# A nanobody against a pentapeptide repeat protein

Target, a pentapeptide repeat-containing protein from Anaerolineae, possibly a single domain: MTVDEFLDKYYEGENNFEGVDLSGQNLEGLRLTDLNFSGANFAGANLEGAFLEGANLTNANLSGANLRGAELDRTNLTGANTAGANFDGAFFSSTIMPDGSVK

Starting nanobody: QVQLVESGGGLVQAGGSLRLSCAASGFTSSIYATRWYRQAPGKEREWVAAILVVNSGTYYADSVKGRFTISRDNAKNTVYLQMNSLKPEDTAVYYCNVELPIGRGKFEDYWGQGTQVTVSA

Predicted complex (target, then binder):
Amino acid sequence: MTVDEFLDKYYEGENNFEGVDLSGQNLEGLRLTDLNFSGANFAGANLEGAFLEGANLTNANLSGANLRGAELDRTNLTGANTAGANFDGAFFSSTIMPDGSVK
Amino acid sequence: QVQLVESGGGLVQAGGSLRLSCAASGFTSSIYATRWYRQAPGKEREWVAAILVVNSGTYYADSVKGRFTISRDNAKNTVYLQMNSLKPEDTAVYYCNVELPIGRGKFEDYWGQGTQVTVSA
Repeated sequence: MTVDEFLDKYYEGENNFEGVDLSGQNLEGLRLTDLNFSGANFAGANLEGAFLEGANLTNANLSGANLRGAELDRTNLTGANTAGANFDGAFFSSTIMPDGSVK
Repeated sequence: QVQLVESGGGLVQAGGSLRLSCAASGFTSSIYATRWYRQAPGKEREWVAAILVVNSGTYYADSVKGRFTISRDNAKNTVYLQMNSLKPEDTAVYYCNVELPIGRGKFEDYWGQGTQVTVSA
């Protein structure tokens, strides 16, 4: 799925993107708050500065993703693959980390 | 305070065109996106089009693709909806909505008062 296809569905009111493949896509600075991305593939995606407050990223693949400066308040990362992901300057508050701990 | 003023509505024959405007003022931060919605009598409000600042992307509901174009004039802080090939089914009150980031990943949505579009057969 391209980022443009994703945004078309998002603006039509879709909130459930479970299992979606957005690998390698440029999602920089997008409003992704409260969306369901459980099991989604973000491998190598650009999520720099993305607004992920309240998003469900359980079991998501974030390997190699750029999350510099991302807003992760109340984001659920349980079981997510974050190998090689860049979280420099990301904002954590009440964030559920991949291991289930809260940051 | 944030204010949104829609204009450009009116009565038009099927096949005709109208251009709606959404003039925005009173913002203390950068607008994330502006959206158009419409609501026909007895129907739920539906999304029509969106324009995002971050990527300058434009997005459209399937029912209006190829007929409507959303655009922005930053100098006037105004968003337009050019509506071509209008059909009676496009008859509705059209609302603009502004998505405004308010910090810590939170957003507020601001709504205009609406402008009536009536498309006659």

Numbering is sequential along each chain, without an antibody scheme. The site includes a helical face, with target D4, L7, D8, Y11 and E12, and loops bearing G29, L30, R31, F51, E53 and E71. The nanobody's CDR2 and nearby framework cover the helix, while CDR1 and CDR3 reach the loops.

Every structure and outcome here is a computed view of the interface, with no laboratory measurement behind it. Each design makes replacements in the baseline, the best nanobody so far, and is compared with it.

## The helical face and its neighboring loops

Modeling suggests that, upon Y59->D and R104->P, the binder loses much of its affinity. In the baseline, CDR2's Y59 hydrogen-bonds to target D4 and lies against L7 and Y11, while CDR3's R104 only grazes the loops. The variant has no reliable pose, but aspartate beside an acidic helix and proline constraining CDR3 are both plausible liabilities.

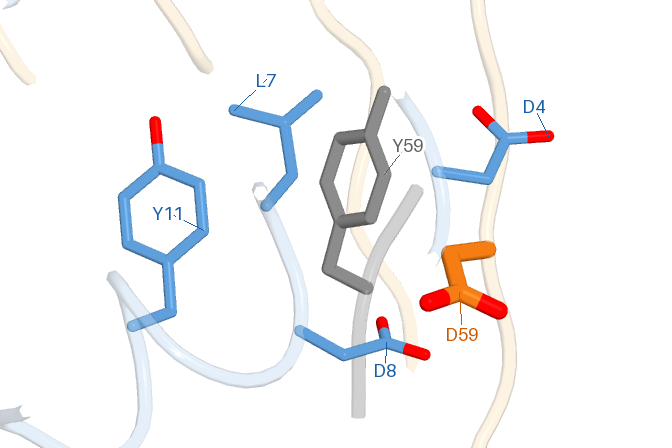
Y59->D near target D4, L7, D8 and Y11, with the old side chain gray, the new one orange and target residues blue. The close-ups each come from a single predicted structure, whose polar contacts are dashed; only those that persist from model to model count as bonds in the text.

For L52->V, G105->L and K106->I, predicted binding goes sharply down. Binder L52 had rested on target L7 and Y11, and K106 had formed a salt bridge with target E53. No convincing complex emerges. Valine's shorter reach, the lost charge or new bulk at 105 could each contribute.

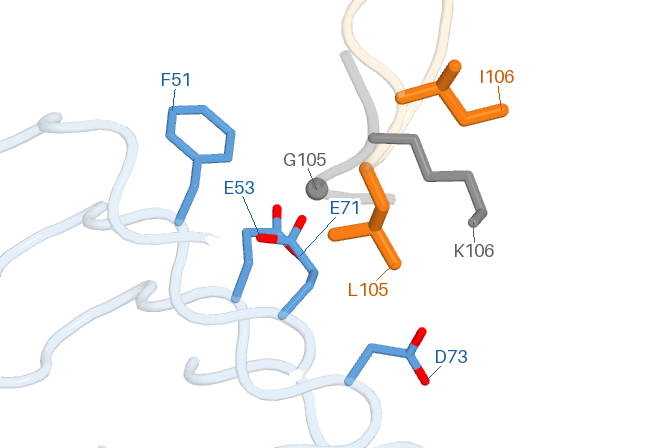
G105->L and K106->I near target F51, E53, E71 and D73.

The computed verdict on R35->F, V54->S and R104->S is reduced binding. In CDR1, F35 keeps the arginine's contact with target Y11, but CDR2's S54 only brushes target G29, where valine sat snugly. Position 104 stays peripheral. Binder L52 also loses target L7 and Y11, and W47 loses E12, suggesting a looser fit along the helix.

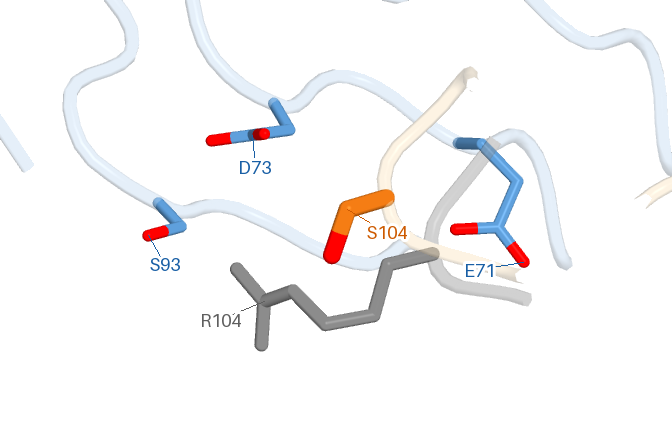
R104->S near target E71, D73 and S93.

With Y32->F and L52->T, the binder is expected to bind far less avidly. CDR1's Y32 had lain against target L30 and R31 and hydrogen-bonded to the R31 backbone. Phenylalanine lacks its hydroxyl, and threonine offers target L7 less nonpolar surface than leucine. Either may matter, though no dependable pose is available to check.

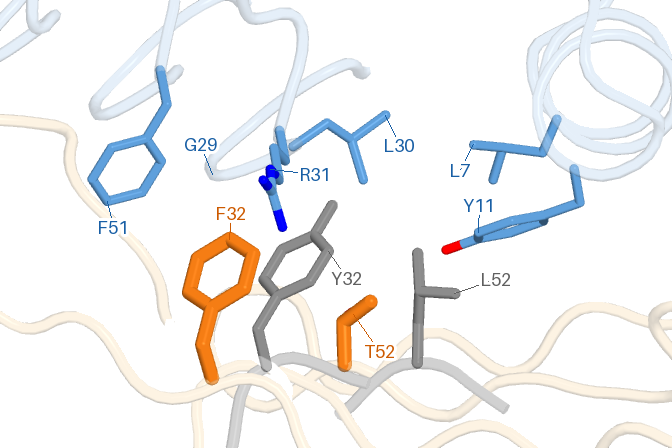
Y32->F and L52->T near target L7, Y11, L30 and R31.

Looking at A50->I and Y59->M, the prediction is strongly unfavorable, with no settled binding mode. CDR2's A50 sits directly against target Y11, where a branched side chain may not fit. Methionine also cannot reproduce the tyrosine's hydrogen bond to target D4.

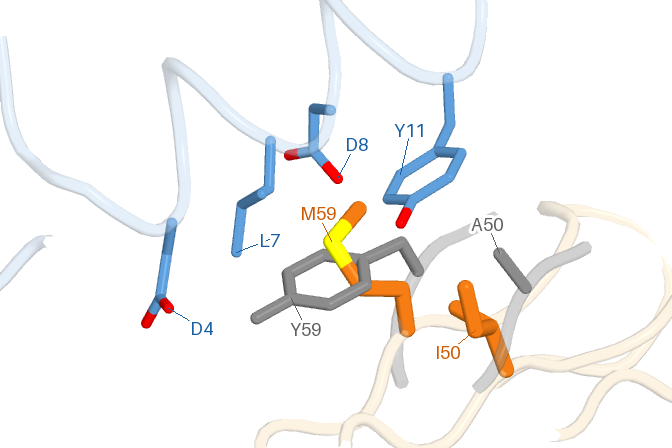
A50->I and Y59->M near target D4, L7, D8 and Y11.

## CDR3 and the surface around target R31

Computationally, the binder carrying R104->Y, F107->Y and D109->Q compares very poorly with the baseline and cannot be placed with confidence. Binder F107 had nestled against target R31, T33 and F51, while D109 paired with R31. Glutamine removes that charge pairing, and tyrosine at 107 brings a hydroxyl that may be hard to accommodate.

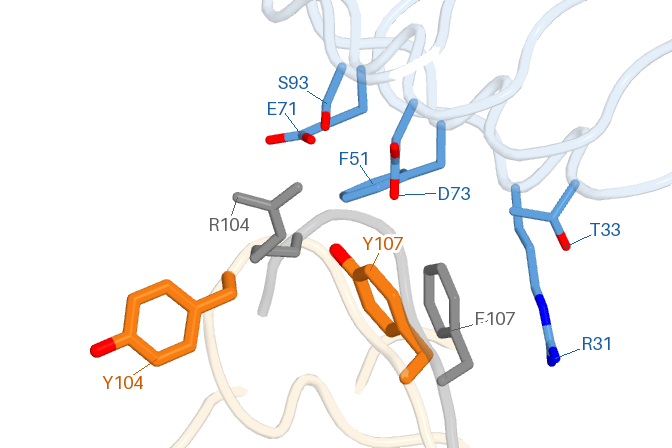
R104->Y and F107->Y, laid onto the baseline pose, near target R31, F51, E71 and D73.

Upon F107->Y and D109->I, modeling again suggests a large loss of affinity and gives no trustworthy pose. Binder R104 is intact this time, so changing the two residues that meet target R31 is enough. The added hydroxyl and the missing carboxylate remain inseparable.

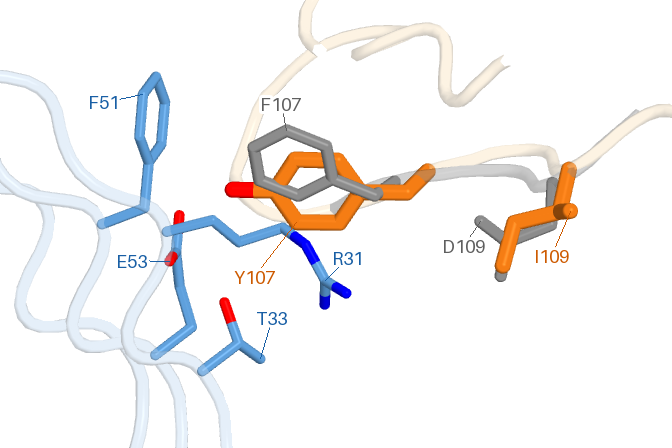
F107->Y and D109->I near target R31, T33, F51 and E53.

For R104->I, K106->R and F107->Y, predicted binding falls steeply, again without a clear pose. Binder D109 survives, and arginine at 106 could in principle still pair with target E53. Suspicion therefore grows around tyrosine at 107, although it is not tested alone.

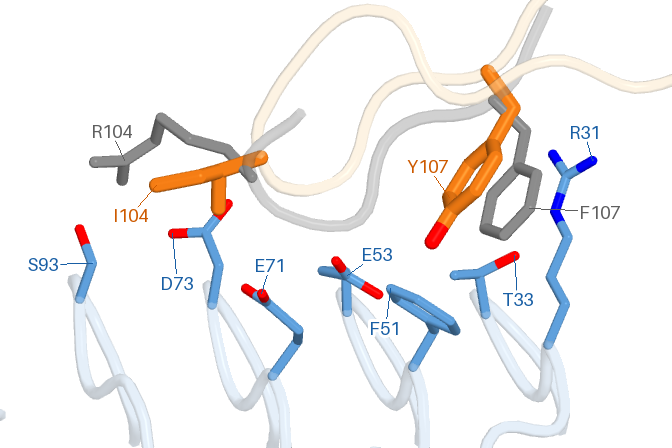
R104->I and F107->Y near target R31, F51, E53 and E71.

## The contacts around target Y11 and F51

The modeled verdict on Y32->L, Y59->L and K106->Q is greatly reduced binding. Leucine side chains cannot hydrogen-bond to target R31 or D4 as the tyrosines could, and glutamine cannot form a salt bridge with target E53. Anchors across the site change together, and the pose becomes too uncertain to apportion blame.

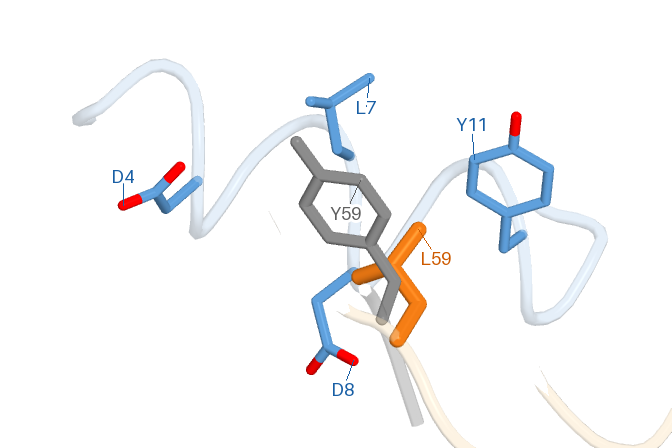
Y59->L near target D4, L7, D8 and Y11.

With A50->V, L52->W and K106->R, the binder is predicted to hold the target much less tightly. Binder positions 50 and 52 both border target Y11, so enlarging them together may crowd that ring. This is an inference from the baseline, since the variant finds no well-defined position.

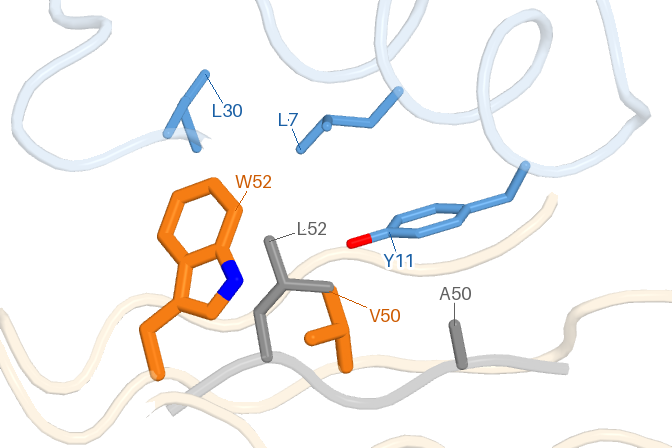
A50->V and L52->W near target L7, Y11 and L30.

Looking at P101->L, I102->V and G105->R, the prediction is strongly favorable, and this becomes the baseline. In CDR3, P101 had no steady contact and G105 only skimmed the surface. Now L101 and R105 both lie against target F51, and R105 also contacts E71 and forms a salt bridge with D73. Binder R104 settles onto E71, while position 102 still has no steady partner.

Better coverage of the target's F51 ring and acidic loops plausibly outweighs the losses, which include the hydrogen bond from binder E99 to target Y11 and the contact of L52 with target L7.

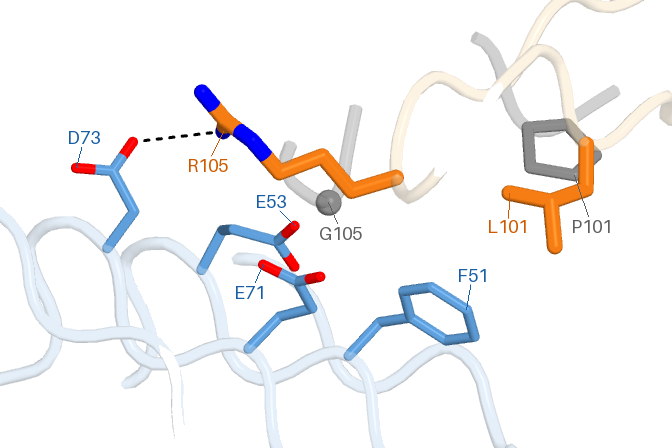
P101->L and G105->R near target F51, E53, E71 and D73.

Computationally, the binder carrying Y32->W, A50->V and V54->P binds far less well than this baseline. The pose shifts. Binder W32 leaves target L30 and R31 for G29 and F51, V50 only grazes Y11, and P54 gives up the packing against G29. Binder Y59 also loses its hydrogen bond to target D4. The new contacts apparently fail to make up for the old arrangement.

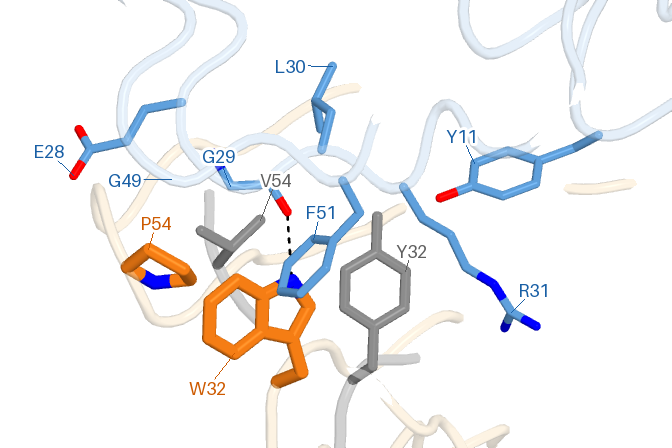
Y32->W and V54->P near target E28, G29, L30, R31 and F51.

Modeling suggests that, upon E99->D and F107->Y, affinity drops heavily, leaving no credible pose. CDR3's E99 had both packed against target R31 and paired with its charge, and aspartate may be too short for that. Tyrosine again replaces the phenylalanine lying against target R31 and F51, so the cause stays ambiguous.

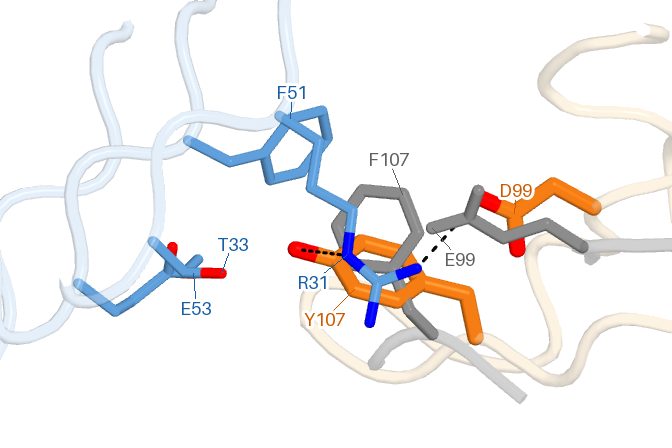
E99->D and F107->Y near target R31, T33, F51 and E53.

## CDR1 and CDR2 along the helix

For A33->D, Y59->A and R105->A, predicted binding goes up, and all three replacements enter the baseline. In CDR1, A33 had scarcely reached target Y11, whereas D33 packs against it and forms a hydrogen bond. Binder A59 keeps target L7 and Y11 but loses D4, and A105 keeps F51 and E71 but loses the D73 salt bridge.

Elsewhere, binder L52 gains target L7 and L30, and the Y60 backbone bonds to target D8. The D33 hydrogen bond is an attractive explanation, though not isolated. Evidently neither Y59 nor R105 is indispensable.

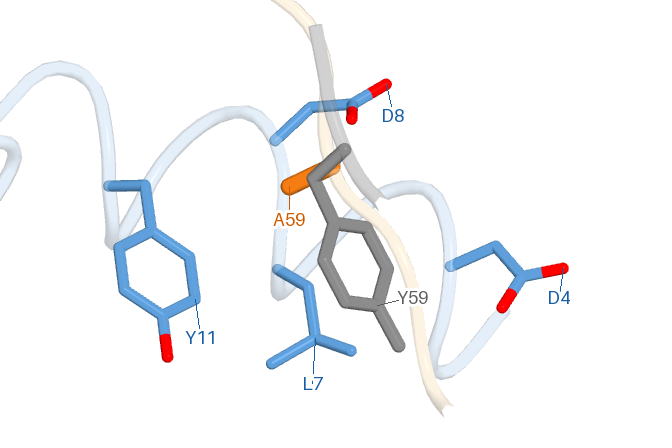
Y59->A near target D4, L7, D8 and Y11.

The computed verdict on Y32->W, D33->Y and L101->R is much weaker binding, with no reliable complex. These replacements put large rings where Y32 met target R31 and D33 met Y11, and a charge where L101 covered target F51. Crowding in CDR1 or a poorer nonpolar match could account for it.

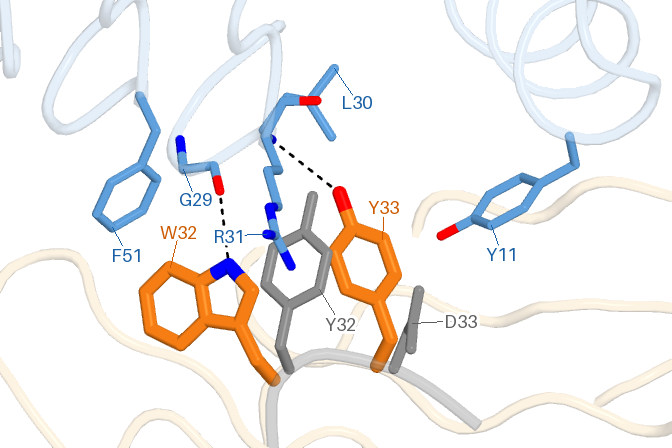
Y32->W and D33->Y near target Y11, L30, R31 and F51.

With T58->S and A59->Y, the binder is expected to bind more avidly, and both replacements are kept. The restored Y59 regains its packing and hydrogen bond with target D4. Binder T58 had only brushed the helix, and S58 has no steady contact. Binder E99 packs on target R31 again, while the contacts from L52 to target L30 and from Y60 to target D8 disappear. Tyrosine is the likelier contributor, although serine could act indirectly.

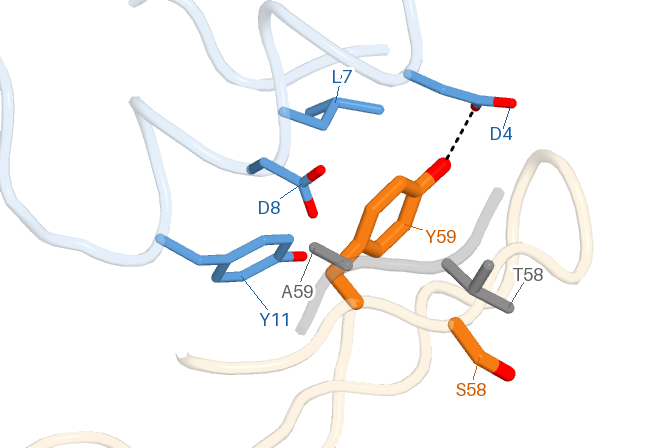
T58->S and A59->Y near target D4, L7, D8 and Y11.

## What the target asks of a binder

That last design is the best overall, with a confidently modeled interface and far better predicted binding than the start. It carries A33->D, T58->S, P101->L, I102->V and G105->A.

Its sequence: QVQLVESGGGLVQAGGSLRLSCAASGFTSSIYDTRWYRQAPGKEREWVAAILVVNSGSYYADSVKGRFTISRDNAKNTVYLQMNSLKPEDTAVYYCNVELLVGRAKFEDYWGQGTQVTVSA

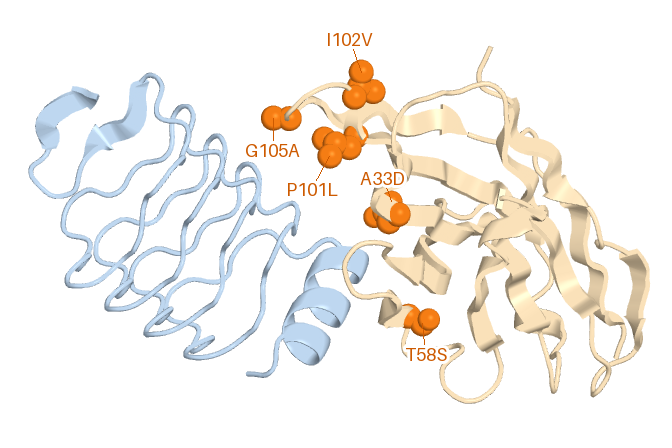
The whole final complex, with the target pale blue, the binder pale orange and side chains that differ from the start as orange spheres.

On the helix, the predictions favor surrounding target Y11 with a small A50, a hydrogen-bonding D33, and the larger R35, W47 and Y59. Tyrosine at 59 also reaches target D4, while binder L52 covers L7 and K65 pairs with D8.

On the loops, they favor binder Y32 against target L30 and R31, V54 against G29, and a full-length acidic side chain, E99, paired with R31. Target F51 suits nonpolar partners, here L101, A105 and F107, and target E71 takes a positive one, R104.

The predictions discourage enlarging binder A50, replacing Y32 or L52, and putting tyrosine at 107. Because these replacements always come with others, each warning rests on a recurring pattern and remains unproven on its own.